Interviewer: What surface of the target does the binder cover?

Designer: An exposed strand edge and a neighbouring helical patch on a Bacteroidota protein containing a type I restriction enzyme R protein N-terminal domain. None of these binders has been made or tested; structures and binding effects alike are predictions.

Interviewer: The target sequence is MSRKIHFLPLEPKERAFRFRKNENYREVFDIIRKKWVVWTKEEMVRQHIIHFLVEDWNIPKNKFQIEGSIKNAERKFRFDILITSYEHPCLLLECKSPEISIDAMAKDQLLNYQSLIDSHFIGWSNGQQTAIYDTQIDSWILSWQHLVEEILKKKGPRS

The starting minibinder, 63 residues long, is MSEYVMVPEGGIENLFDDSPFGANFYVIPDPDASEDEKREFLRQYADDEKAERILKLVLKVLQ

How do they meet?

Designer: The binder's first strand pairs with the target strand carrying Phe17 and Phe19. Its first helix rests near target Met44, Val45 and His48, and its third near target Glu14, Ala16 and Arg18.

Interviewer: Each step makes substitutions in the best design so far. How would you classify P8A with Y26I?

Designer: Affinity-enhancing, by prediction, so both carry forward. Binder Pro8 packed against target Phe17; alanine instead makes a backbone hydrogen bond with target Arg15. Proline lacks an amide hydrogen, so replacing it may extend the strand pairing. Position 26, in the binder's second strand, makes no lasting contact either way, and its share is unknown.

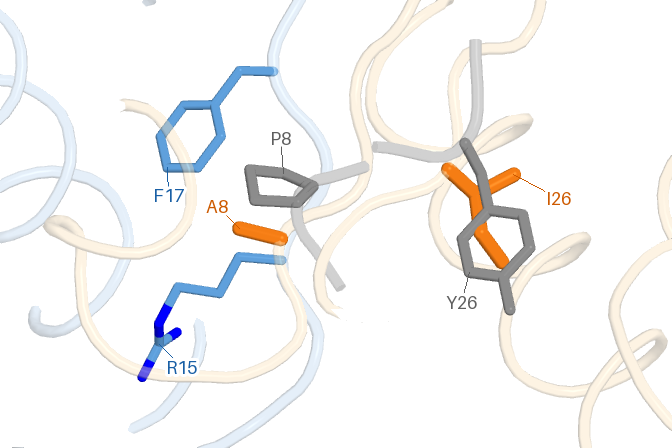
P8A and Y26I with target Arg15 and Phe17, old side chains in gray, new ones in orange and target residues in blue. Dashes in these pictures mark polar contacts in a single prediction; a bond that most other predictions lack is treated as absent in the text.

Interviewer: Would I12R with V58E outcompete that design?

Designer: No, it is predicted to lose badly, and cannot be placed reliably on the target. Binder Ile12 lay against target Val45, His48 and Gly127, while Val58 grazed target Ala16. Charges at these nonpolar positions may disrupt docking or folding.

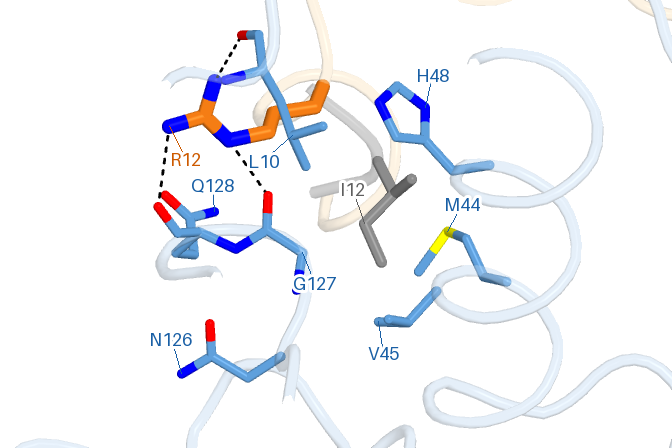
I12R with target Val45, His48 and Gly127.

Interviewer: Would M1L with E3D bind weaker or stronger?

Designer: Much weaker, the prediction says. At the binder's tip, leucine keeps methionine's contacts and adds target Tyr25. Asp3 retains the salt bridge to target Arg18, but both it and binder Tyr4 lose target Arg20. The shorter acid may lack the reach.

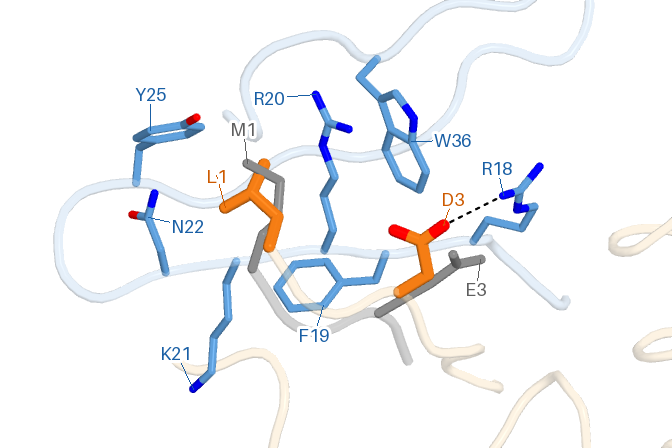
M1L and E3D with target Arg18, Arg20 and Tyr25.

Interviewer: How does E3K with F16Y classify?

Designer: As affinity-reducing in the model. Binder Lys3 gives up the salt bridge and puts a positive charge near the target's arginines. In the first helix, tyrosine gains a hydrogen bond to target His48 but leaves target Trp39 and Lys41. Either substitution could be responsible.

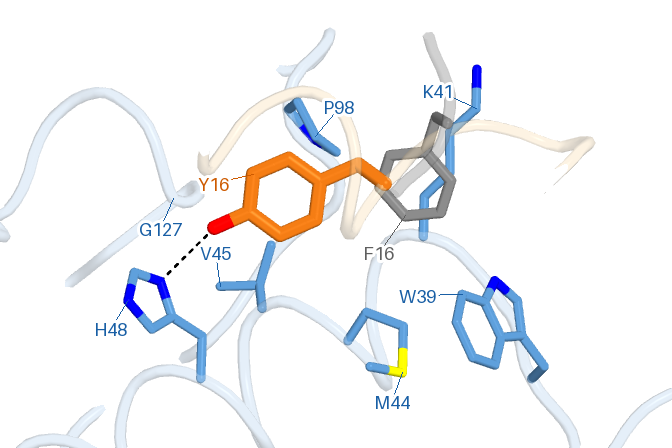
F16Y with target Trp39, Lys41 and His48.

Interviewer: Would Y4L with G10A outcompete the best design so far?

Designer: No, I expect it to lose heavily. Binder Leu4 keeps the backbone bond to target Phe19 but loses target Arg20, and Ala10 settles against target Pro12. The strand may need tyrosine's broad ring, or the binder's loop may need glycine's flexibility.

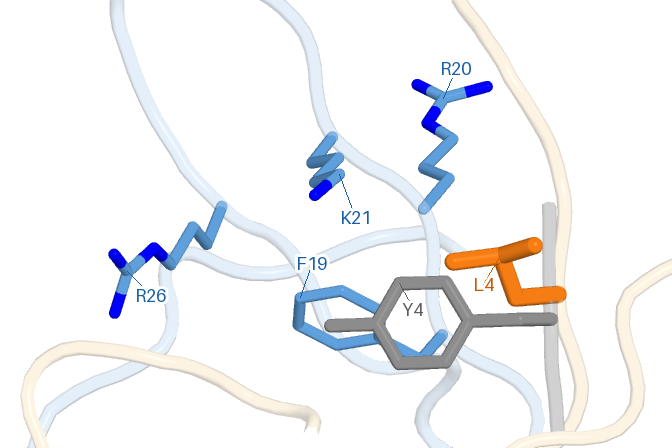
Y4L with target Phe19, Arg20 and Lys21.

Interviewer: Is V5A with R53K weaker or stronger?

Designer: Predicted to be far weaker, with no dependable bound arrangement. Binder Val5 only brushed the target, while Arg53 formed a salt bridge with target Glu14. Lysine keeps the charge, so arginine's shape or valine's preference for strands may matter.

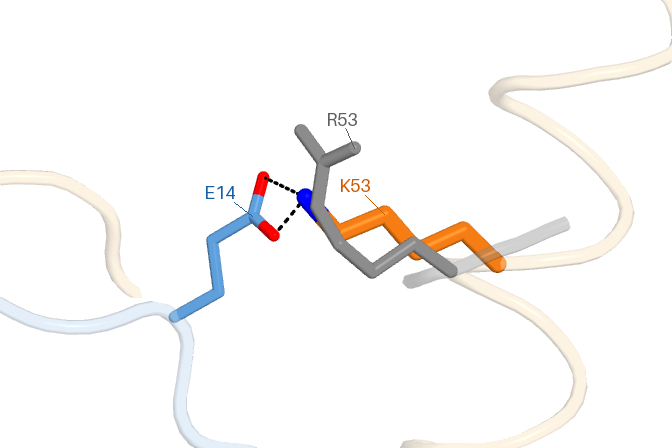
R53K with target Glu14.

Interviewer: Where would you put K50L with V61L?

Designer: Among the affinity-reducing changes, as computed. Both sit in the binder's third helix. Leu50 packs against target Glu14, which lysine hardly reached, and Leu61 adds target Phe17 to valine's Ala16 and Arg18. Those gains don't explain the decline, though removing a positive charge near Glu14 might.

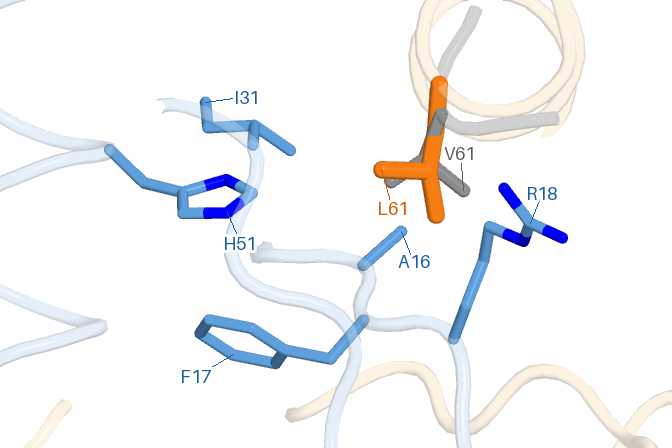
V61L with target Ala16, Phe17 and Arg18.

Interviewer: Could V5M with V61T outcompete the best design so far?

Designer: No, it would be expected to lose. Binder Met5 reaches target Arg18, while Thr61 lets go of it and keeps only target Ala16. Threonine resembles valine in shape, but its hydroxyl may suit this packing less well.

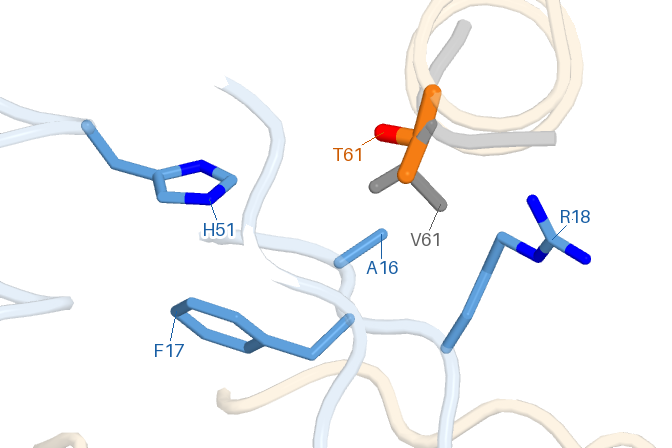
V61T with target Ala16 and Arg18.

Interviewer: Does E3D with V7I bind weaker or stronger?

Designer: Far weaker, by prediction. Binder Asp3 again keeps target Arg18 and loses Arg20, while Ile7 only skims target Ala16, where valine packed. Two large declines with E3D cast suspicion on it, although neither isolates it.

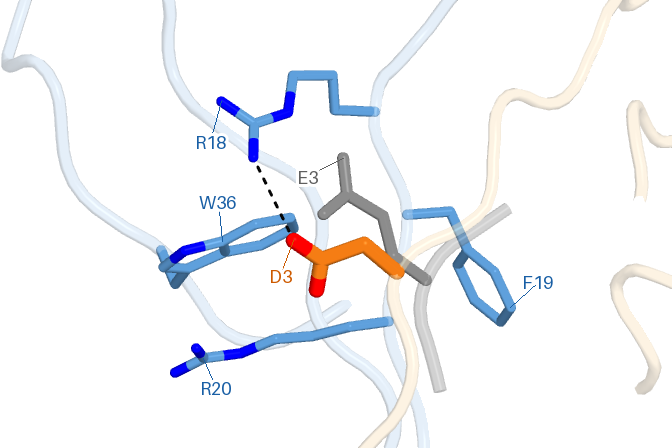
E3D with target Arg18, Arg20 and Trp36.

Interviewer: What class does F16Y with V61Q fall into?

Designer: Predicted affinity-reducing. This time binder Tyr16 exchanges target Pro98 for Thr40, without the His48 hydrogen bond. Gln61 keeps valine's partners, though it is more polar. The contacts offer no clear cause.

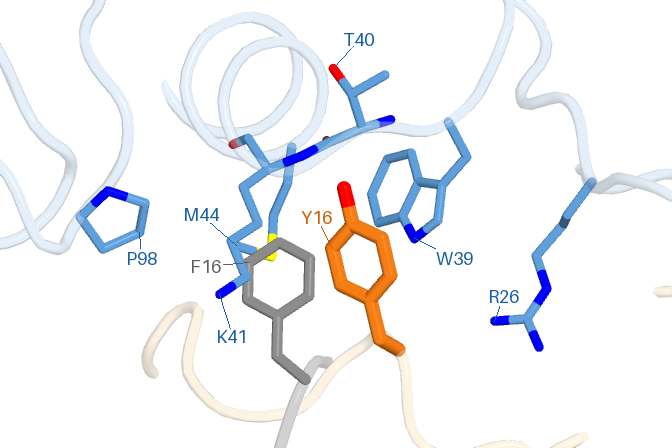
F16Y with target Trp39, Thr40 and Pro98.

Interviewer: Would K50E with L57W win the competition for the target?

Designer: No, the model puts it far behind. Binder Glu50 sits close to target Glu14, so repulsion is plausible. Trp57 packs against that glutamate as leucine did, gaining no partner for its bulk.

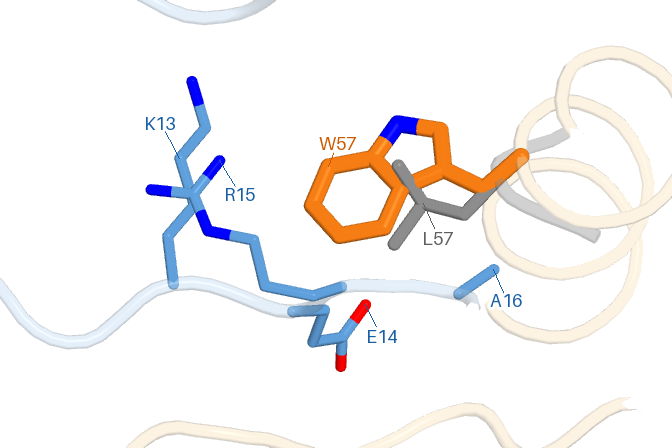
L57W with target Glu14 and Ala16.

Interviewer: Weaker or stronger for I12V with R53Q?

Designer: Weaker is the prediction. Binder Val12 preserves isoleucine's contacts, but neutral Gln53 loses the salt bridge to target Glu14. Binder Lys50 forms one instead, perhaps an incomplete replacement.

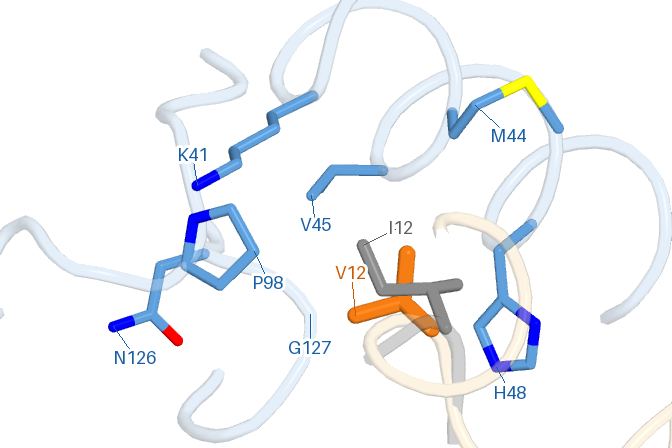
I12V with target Val45, His48 and Gly127.

Interviewer: How do you classify A8G with E9I?

Designer: Affinity-reducing, as modelled. Binder Gly8 keeps the backbone bond to target Arg15. In the adjoining loop, Ile9 removes a like charge near target Glu14 but also loses the packing there. Glycine may also loosen the strand.

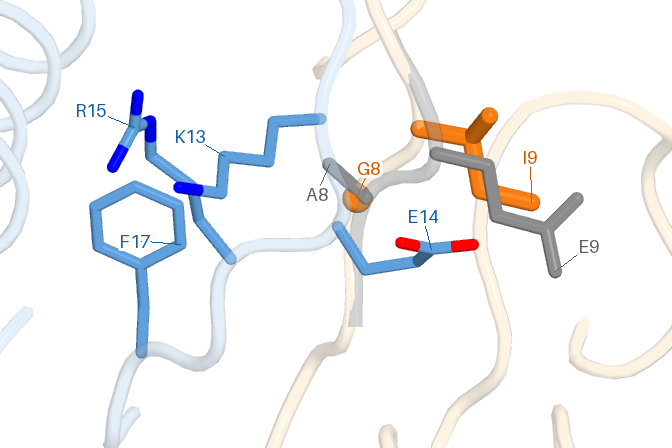
A8G and E9I with target Glu14 and Arg15.

Interviewer: Would K50E with L57E outcompete the best design so far?

Designer: No, it is predicted to fall far short, and its placement is uncertain. Binder Lys50 and Leu57 both lay beside target Glu14, so two acids there would plausibly be repelled.

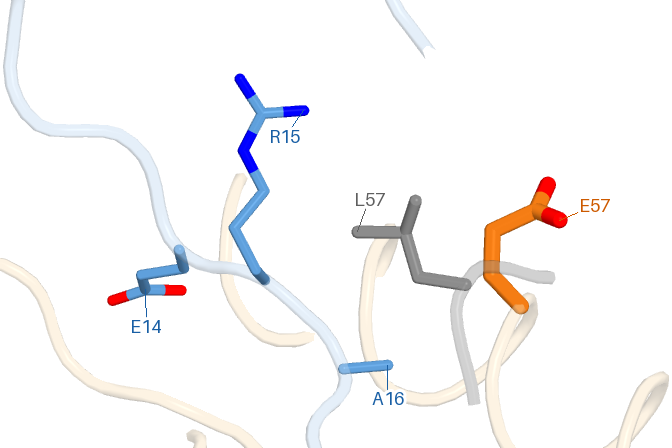
L57E with target Glu14 and Ala16.

Interviewer: Would S2K with M6I bind weaker or stronger?

Designer: Stronger, the model suggests, and both are kept. Binder Lys2 retains serine's backbone bond to target Lys21. Met6 packed against target Phe19; Ile6 covers Phe17 and Trp39 too. A branched, strand-favoring side chain may suit this aromatic patch, though I can't separate the two substitutions.

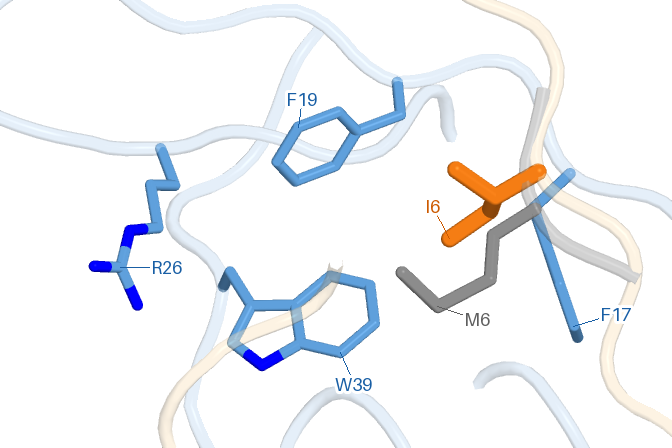
M6I with target Phe17, Phe19 and Trp39.

Interviewer: How does F16Q with L62F classify against that design?

Designer: As affinity-reducing, by prediction. Binder Phe16 now rests on target Val45 and Pro98; glutamine leaves both and merely grazes target Lys41. In the third helix, Phe62 meets target Arg18 as leucine did. The lost packing may be the cost.

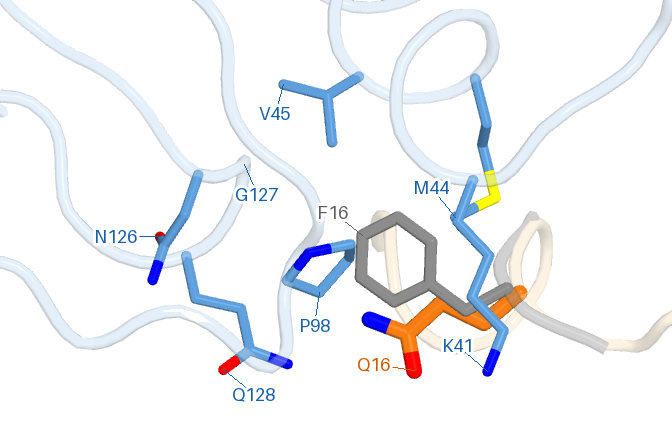
F16Q with target Lys41, Val45 and Pro98.

Interviewer: Would F16K with D17S outcompete the best design so far?

Designer: Yes, it is predicted to win, and both carry forward. Binder Lys16 keeps target Pro98, perhaps through its long carbon chain, while loop residue Ser17 makes only glancing contacts, as aspartate did. Binder Leu15 takes up target Val45 and Gly127, and Ile12 shifts toward target Gln128. This repacking may explain the gain, but neither substitution can take sole credit.

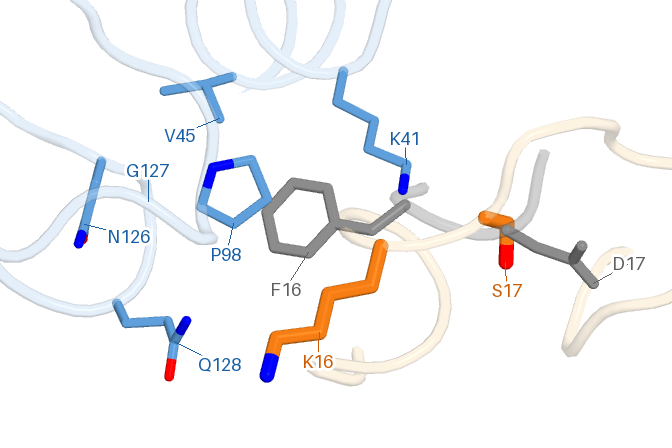
F16K and D17S with target Lys41, Val45 and Pro98.

Interviewer: Which design is best overall?

Designer: The one carrying S2K, M6I, P8A, F16K, D17S and Y26I. Its predicted binding is far better than the start's, with a confidently modelled interface.

Its sequence is MKEYVIVAEGGIENLKSDSPFGANFIVIPDPDASEDEKREFLRQYADDEKAERILKLVLKVLQ

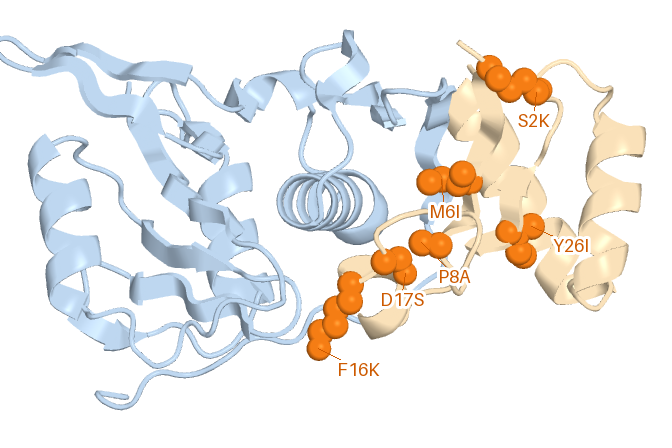
The final complex, with the target pale blue, the binder pale orange and substituted side chains as orange spheres.

Interviewer: What does this target want from a binder?

Designer: With the caution that substitutions came in pairs, the predictions favor a strand paired along target Arg15 to Lys21. On the binder, that means Glu3 reaching target Arg18, an aromatic Tyr4, a branched Ile6 against the aromatic patch and Ala8 free to hydrogen-bond.

They favor nonpolar binder Ile12 and Leu15 at the helical patch, with Asp18 opposite target Lys41; position 16 need not be aromatic. In the binder's third helix, they favor Arg53 and Leu57 beside target Glu14, and compact Val61 against target Ala16.

They argue against acids at binder positions 50 and 57, a shortened acid at 3 and charges at 12 and 58 together. Extra contacts alone are no assurance of better predicted binding.